# Side-chain changes in a minibinder against a bacterial alpha/beta hydrolase

The starting design is an 80-residue minibinder that lays a strand and a helix against its target, a bacterial alpha/beta hydrolase.

Starting design: RLTFYKIGDVNVLLIDAPNELFDFDERSDFDDVGISEEDLEKLDRLMEEYERNGGSEEDLRKVQEQLEEIIVKFIVRSLQ

Target: MSRPTHLDVEFPAPDGLILRGRLSFPDGPGPYPAITMAHGYGAVKEQTLLRLADMFTEAGLAVLVHDHRTFGASDGTPRQDIDPWRQIEDWRRALTYLEARPEVDADRIGLWGSSYAGGHALVLGATDRRLKAVVAQVPTISGFEQSRRRVAPDNLPALEARPRRRRMRPTGR

Predicted starting complex, target first:
Amino acid sequence: MSRPTHLDVEFPAPDGLILRGRLSFPDGPGPYPAITMAHGYGAVKEQTLLRLADMFTEAGLAVLVHDHRTFGASDGTPRQDIDPWRQIEDWRRALTYLEARPEVDADRIGLWGSSYAGGHALVLGATDRRLKAVVAQVPTISGFEQSRRRVAPDNLPALEARPRRRRMRPTGR
Amino acid sequence: RLTFYKIGDVNVLLIDAPNELFDFDERSDFDDVGISEEDLEKLDRLMEEYERNGGSEEDLRKVQEQLEEIIVKFIVRSLQ
């Protein structure tokens, strides 16, 4: 049977909370590169998340999808409490869990986030050196905008001048 | 809009993001992360069709599928 293996997993957050998610493994021998994923605002657009998770697994990655504290299967009260910095910590705990798995190559871990989780992705890409690649899809960054403003531009080495961005209208338009 | 840039060793793909705060060089090459000009041109054509047809659900699905392919290629290549 070449079906991916799915495991329900748990890992600790601060204050004795348990976070929960699903870890999926591709066919074949490891260690695998890995990607961590989560919904940004509740379980919005769950079908899109699961489709991508399957596509990543089919491409040879281990995939962790977790619920942030107070959402889904994860502990925490009040329920559906959006605290962006606590959700960032949940991402760091998921990353710590992934890098500790023997099936996962800790040097090849990425992160995908959409909408509100896209904002998380940008913060984590700039601040967590365990990540090698980040996708921020349609990021919603309103709560993070104040935090970025507190880091003055001359204190943002991650925003250091780079080759200019490639435009998306090369030809044909 | 897709934007590829790097923060240190981290490859970052931004999809449909406001980027007024960033003025990065456009010479980050999508070929380095497995995204060809053909991939980008196909996405552009699918977006044009979506807009021309008034935002139909079928055309949106085609755009989403191409975008997902690009995302997977980006991650796979970035993680080698």

The binder's second strand extends the target's sheet: Asn11, Leu13 and Ile15 make backbone hydrogen bonds along target Lys132, Val134, Ala136 and Val138. On the binder's second helix, Ile71, Val72 and Ile75 cover a hydrophobic patch formed by target Ile35, Leu52, Met55, Phe56 and Val135. At one end of this patch, binder Glu65 and Glu68 form salt bridges with target Arg51; at the other, binder Leu79 rests against target Pro33 and Arg108 to Gly110.

All structures and outcomes here are computed predictions, not measurements. Each variant is made from the best design so far, the incumbent, and compared with it. Changes are always in the binder.

1. Do Leu21Thr and Arg27Gln damage binding to the target? They don't; predicted binding is stable. Both positions lie in loops and have no lasting contact with the target before or after. The binder shifts, but losing a hydrophobic side chain and a positive charge here has little net effect. The starting design remains the incumbent.

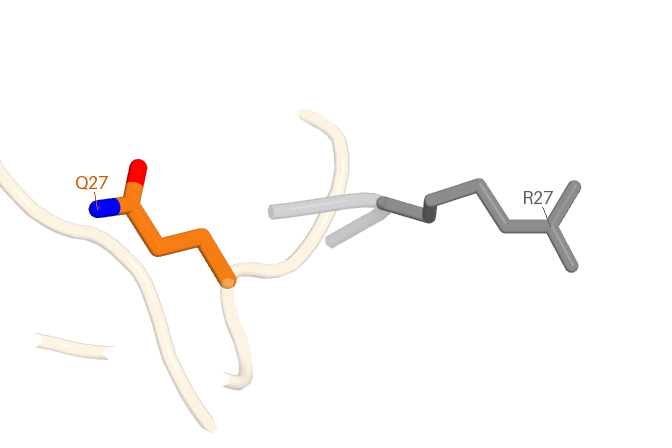
Arg27Gln is shown with the old binder laid onto the new pose, the old side chain gray and the new one orange; target residues, blue when drawn, are too distant to appear. Here and below, any dashes link polar atoms that lie close in one sampled model; some don't hold up in repeat predictions, and the text doesn't count them.

2. Is the effect of Tyr5Phe, Ala17Leu and Pro18Phe on predicted affinity positive, negative or null? Positive. Position 5, in the first strand, only grazes target Leu122 with or without its hydroxyl. Position 17 in the second strand and position 18 in the following loop gain hydrophobic bulk but no steady contact. The binder settles differently, bringing its Ile71 against target Trp112, so the benefit may be indirect, and no single change can take the credit. All three carry forward in the new incumbent.

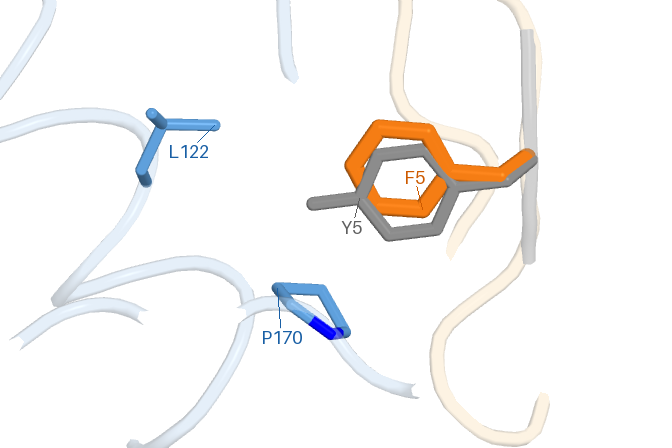
Tyr5Phe is shown near target Leu122 and Pro170, with the old binder laid onto the new pose.

3. How would you characterise the impact of Val72Leu and Leu79Ala on the bound state? The modelled bound state is destabilised. On the second helix, Leu72 meets the same target residues as valine, Met55 and Phe56. Ala79 keeps target Pro33 and a backbone hydrogen bond to Arg108, but gives up leucine's packing against Arg108, Ile109 and Gly110. Binder Ile71 also leaves target Trp112. An underfilled site at 79 is a plausible cause, although crowding at 72 could contribute. The incumbent stays.

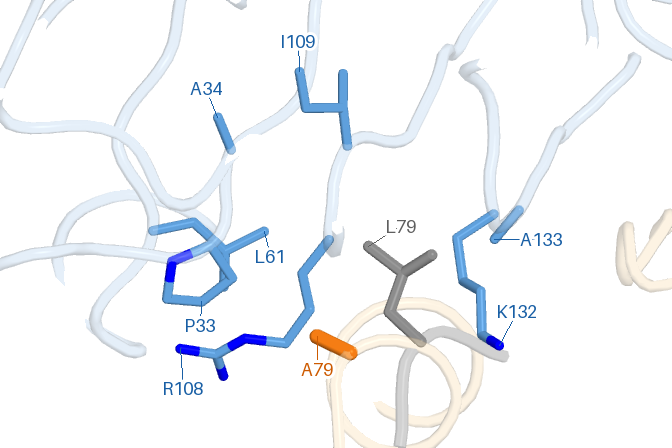
Leu79Ala is shown among target residues including Pro33, Leu61, Arg108 and Ile109.

4. What would you expect if Gly55Glu, Ile71Val and Ile75Met were applied to the binder? Expect roughly unchanged binding. Binder position 55 is in a loop and engages nothing on the target. The shorter Val71 keeps target Phe56 and Val135 but loses Leu52 and Trp112, while Met75 keeps Ile35 and Phe56 and trades Val135 for Ala133. The patch seems to accept this pair of hydrophobic substitutes, and the Trp112 contact looks dispensable here. None of the changes is kept.

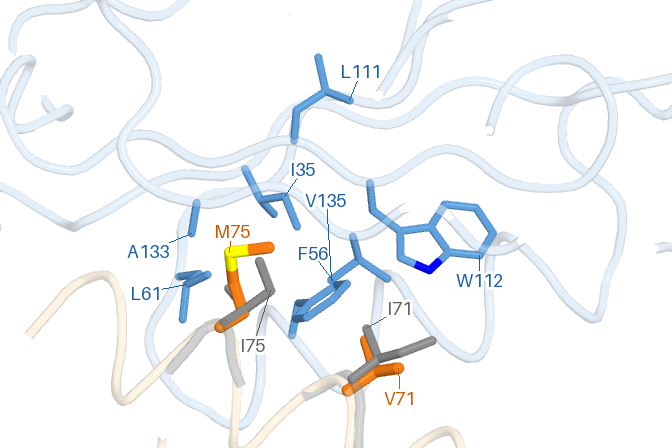
Ile75Met and Ile71Val are shown with target residues including Ile35, Phe56, Trp112, Ala133 and Val135.

5. A quick check on Leu13Trp, Tyr50His and Glu69Tyr: gain, loss or wash? A predicted loss. Trp13 retains the strand's hydrogen bonds to target Val134 and Ala136 and its contact with Val135. Position 50, in the first helix, has no steady partner, and position 69 only brushes target Met55 either way. As the binder moves, its Leu79 loses the backbone hydrogen bond to target Arg108, though other contacts form. The bulky indole may fit poorly at the paired strands, but the contacts do not settle the cause. The incumbent stands.

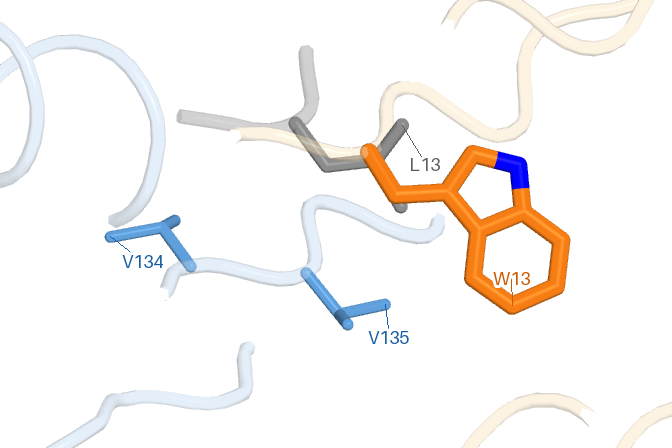
Leu13Trp is shown beside target Val134 and Val135.

6. If the incumbent acquires Ile7His, Glu68Met and Glu69Lys, which way does binding move? Probably nowhere; the prediction stays flat. His7 takes over the first strand's contact with target Ala126, and Lys69 remains at the fringe of Met55. Met68 still lies against target Arg51, Leu52 and Met55 but cannot form glutamate's salt bridge. Binder Glu65 regains its own bridge to Arg51, which may compensate. Position 68 therefore appears not to need a charge. The incumbent is unchanged.

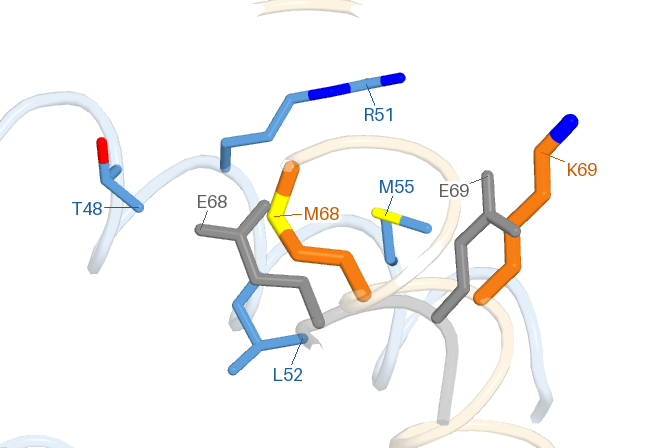
Glu68Met and Glu69Lys are shown with target Thr48, Arg51, Leu52 and Met55.

7. Do Arg1Gly and Glu68Phe damage binding to the target? They don't; predicted binding improves. Phe68 gives up the salt bridge but keeps target Arg51, Leu52 and Met55 and reaches Thr48 as well. A broad ring plausibly suits this helical face, where even the stem of arginine offers nonpolar surface. Binder Glu65 pairs with Arg51 and Gln64 meets target Ile141, while Leu79 loses its backbone hydrogen bond. Gly1 only skims target Met168, making Phe68 the likelier contributor, though it is not tested alone. Both changes enter the new incumbent.

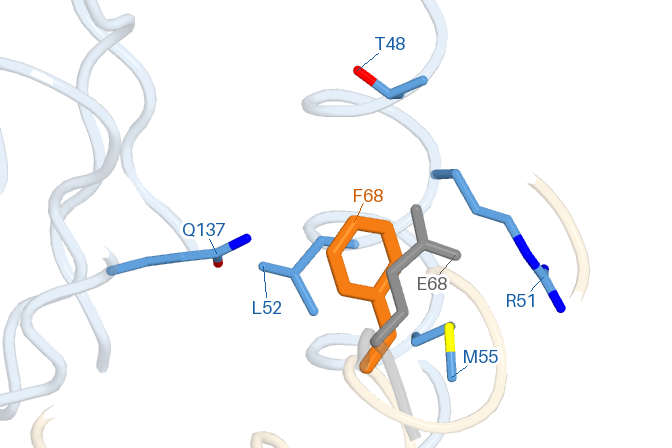
Glu68Phe is shown with target Thr48, Arg51, Leu52, Met55 and Gln137.

8. Is the effect of Asp25Phe and Glu26Gln on computed affinity positive, negative or null? Negative. Neither loop position holds the target steadily in the incumbent or the variant. The binder shifts, parting its Leu21 from target Val138 and its Gln64 from target Ile141. Removing two negative charges might alter the loop or its attraction to the target's arginine-rich tail, but no direct contact explains the result. The changes are dropped.

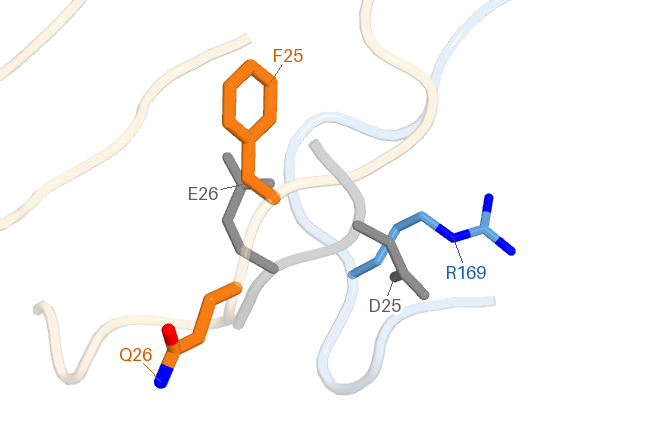
Asp25Phe and Glu26Gln are shown with target Arg169, with the old binder laid onto the new pose.

9. How would you characterise the impact of Phe22Pro and Lys73Arg on the bound state? The modelled bound state is essentially unaltered. Neither loop position 22 nor helix position 73 has a steady target partner before or after. Binder Leu21 leaves target Val138, and binder Leu60 and Gln64 leave Ile141, while the second helix picks up contacts with target Thr48, Lys132 and Ala133. These outlying contacts seem exchangeable. The incumbent stays.

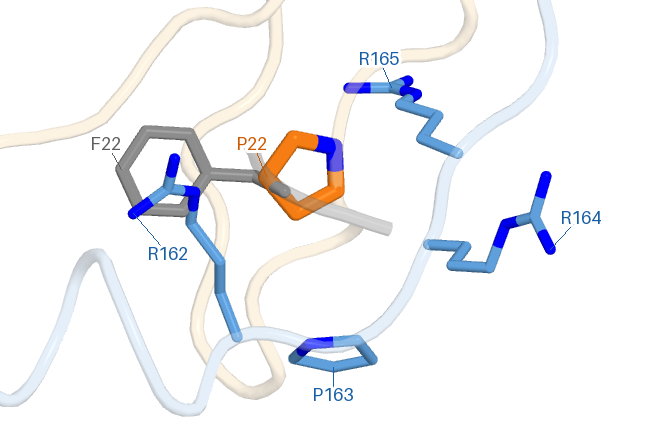
Phe22Pro is shown with target Arg162, Pro163, Arg164 and Arg165.

10. What would you expect if Phe18Trp, Val72Ser and Leu79Phe were applied to the binder? Expect much weaker binding. The small, polar Ser72 loses valine's close fit against target Met55 and Phe56, and only grazes Phe56 and Ala59. Phe79 adds target Leu61 and Lys132 but loses Gly110, and Trp18 loses a faint contact with Arg165. Uncovering the hydrophobic patch is a likely cost, although the larger ring at 79 may also displace the helix. Nothing carries forward.

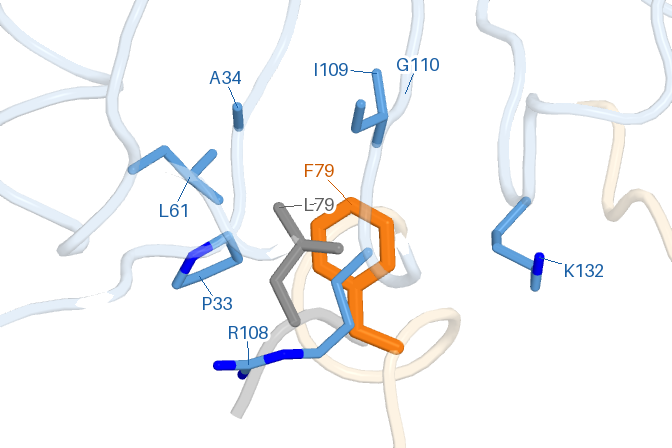
Leu79Phe is shown among target residues including Pro33, Leu61, Arg108, Ile109, Gly110 and Lys132.

11. A quick check on Leu14Tyr and Leu67Val: gain, loss or wash? A predicted wash. In the second strand, Leu14 only brushes target Leu122 and Ala136, whereas tyrosine sits against Leu122 and Val138. Helix position 67 stays at the margin of target Gln137. Losses elsewhere, including the side-chain contact of binder Leu13 with target Val135, may offset what the ring adds. The incumbent stands.

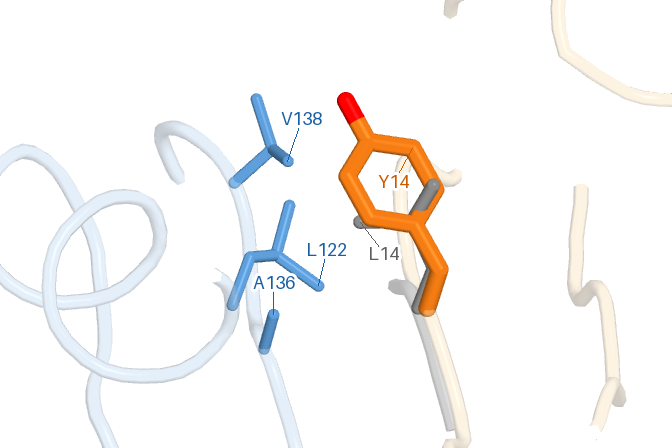
Leu14Tyr is shown with target Leu122, Ala136 and Val138.

12. If the incumbent acquires Leu2Val and Leu13Tyr, which way does binding move? Sharply downward, in the prediction. Position 2 in the first strand has no steady contact either way. Tyr13 keeps the hydrogen bonds to target Val134 and Ala136 and still meets Val135. Binder Leu21 leaves Val138, but it does so harmlessly in variant 9, so the contacts do not explain the fall. Taken with variant 5, the result suggests that position 13 accommodates large aromatics poorly, though neither is tried alone. The incumbent stays.

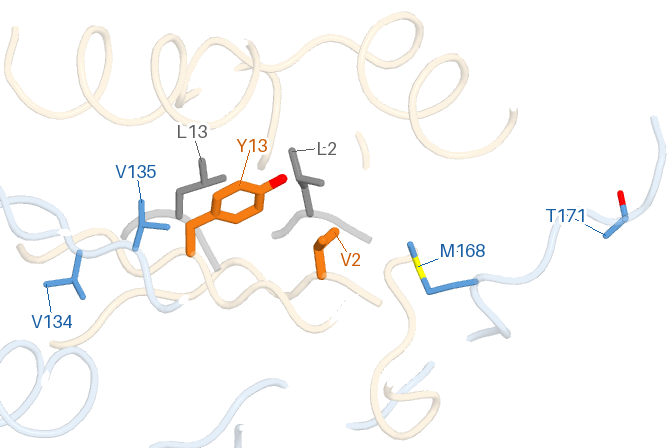
Leu13Tyr and Leu2Val are shown with target Val134, Val135, Met168 and Thr171.

13. Do Leu14Tyr, Asp31Ser and Leu60Met damage binding to the target? They don't; computed binding is stable. The binder holds its position, and Tyr14 again makes fuller contact with target Leu122. Met60, on the second helix, loses leucine's contact with target Ile141, and loop position 31 remains unengaged. The gain and loss may cancel, or both may matter little. The changes are not kept.

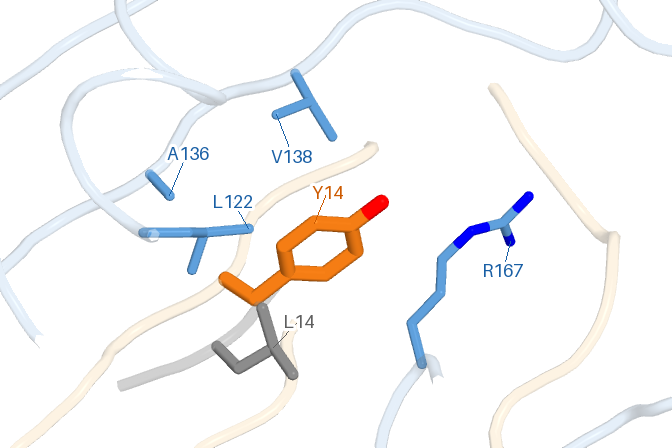
Leu14Tyr is shown with target Leu122, Ala136, Val138 and Arg167.

14. Is the effect of Leu2His, Gln64Thr and Ile71Met on predicted affinity positive, negative or null? Negative. His2 finds no steady partner, and Thr64 exchanges target Ile141 for a glancing contact with Thr48. Met71 keeps target Trp112 and Val135 but loses Phe56, while binder Leu79 slips off Gly110. The tolerated valine in variant 4 keeps Phe56, so a branched side chain that meets this ring may be what position 71 needs; the other changes could share the blame. The incumbent is unchanged.

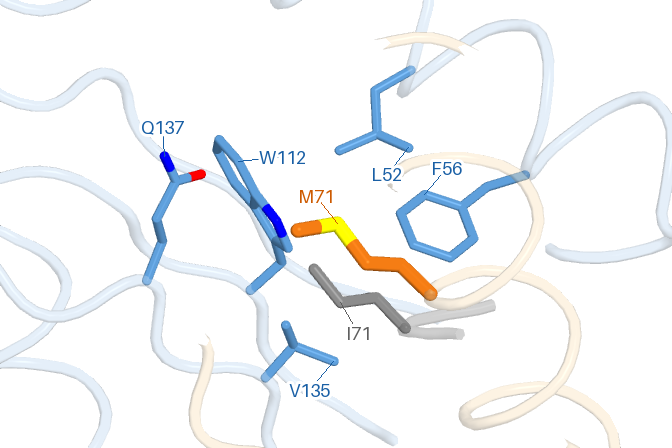
Ile71Met is shown with target Leu52, Phe56, Trp112, Val135 and Gln137.

15. How would you characterise the impact of Leu14Tyr, Glu26Asn and Arg27Pro on the bound state? The computed bound state is about as stable as before. Tyr14 lies against target Leu122 and Val138, binder Leu21 leaves Val138, and the two changed loop residues stay unengaged. Tyrosine at 14 brings no net benefit with three different sets of companions, a reminder that added contact need not improve a design. The incumbent stands.

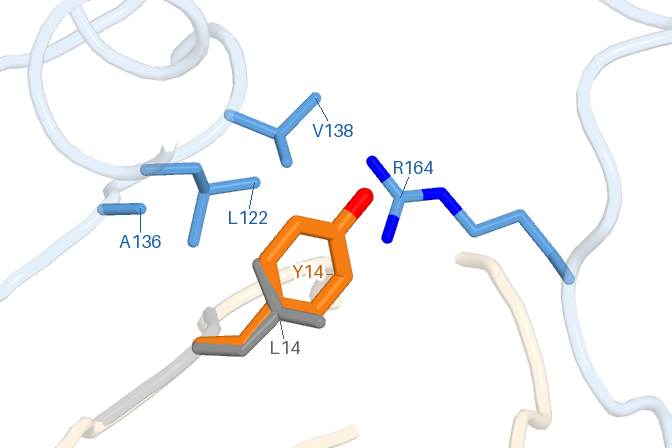
Leu14Tyr is shown with target Leu122, Ala136, Val138 and Arg164.

16. What would you expect if Asp16Glu, Ser28Leu and Lys42Glu were applied to the binder? Expect weaker binding. Asp16, in the second strand, rests against target Val138; glutamate has the same charge and an extra methylene, yet loses that contact. Loop position 28 and first-helix position 42 have no steady partner in either form. The shorter acid may fit better, but the other changes could act through the binder's own shape. All three are dropped.

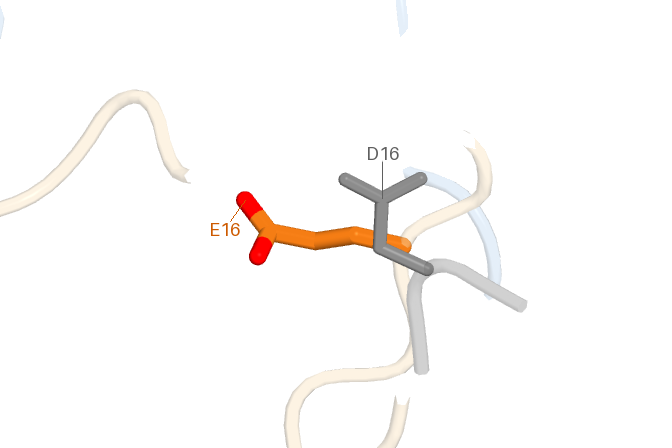
Asp16Glu is shown with the old binder laid onto the new pose and no target residue near enough to draw.

17. A quick check on Leu14Met, Glu51Met and Phe68Val: gain, loss or wash? A predicted loss. Val68 retains target Leu52 and Met55 but no longer reaches Thr48 or Arg51. On the binder's first helix, Met51 cannot keep glutamate's salt bridge to target Arg165. Met14 fits more closely against target Leu122, evidently without making up the difference. The smaller side chain at 68, the missing bridge or both may be responsible. The incumbent stays.

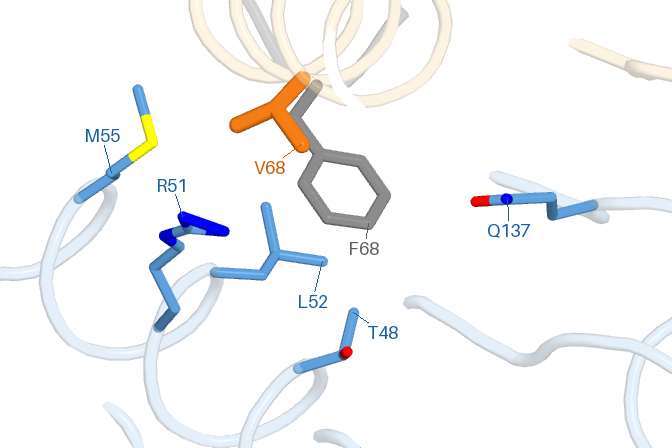
Phe68Val is shown with target Thr48, Arg51, Leu52, Met55 and Gln137.

The best design overall is variant 7, which carries Arg1Gly, Tyr5Phe, Ala17Leu, Pro18Phe and Glu68Phe. It is predicted to bind far better than the starting design, and its interface is modelled with confidence.

Final design: GLTFFKIGDVNVLLIDLFNELFDFDERSDFDDVGISEEDLEKLDRLMEEYERNGGSEEDLRKVQEQLFEIIVKFIVRSLQ

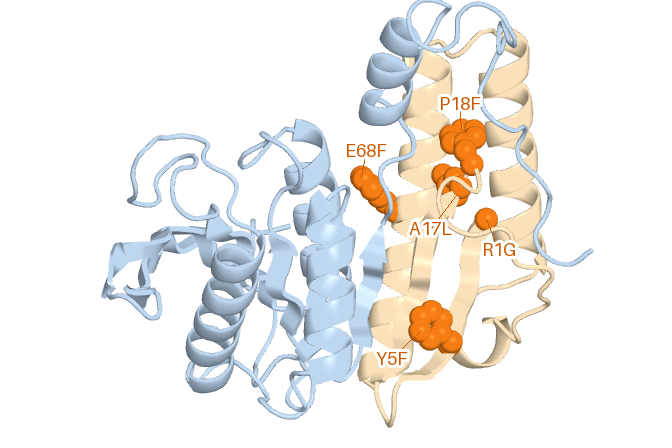
The whole final complex is shown with the target pale blue, the binder pale orange and the side chains that differ from the start as orange spheres.

For this target, the predictions favor a paired strand beside a hydrophobic helix face. Binder positions 11, 13 and 15 supply backbone hydrogen bonds to the target's edge from Lys132 to Val138, with leucine apparently preferred at 13 and aspartate at 16. On the helix, they favor phenylalanine at 68 across target Thr48, Arg51, Leu52 and Met55, compact branched side chains at 71 and 72 against Phe56, a hydrophobe such as isoleucine or methionine at 75, and leucine at 79. Binder Glu65, Glu51 and Asp23 add salt bridges to target Arg51, Arg165 and Arg166, respectively. Binder Phe5, Leu17 and Phe18 are favored as a group despite little direct contact.

The changes to avoid, each judged in company with others, are large aromatics at 13, valine at 68, methionine at 71, serine or leucine at 72, alanine or phenylalanine at 79, and removal of the acids at 25 and 26 together or at 51. Tyrosine at 14 is tolerated but brings no predicted gain.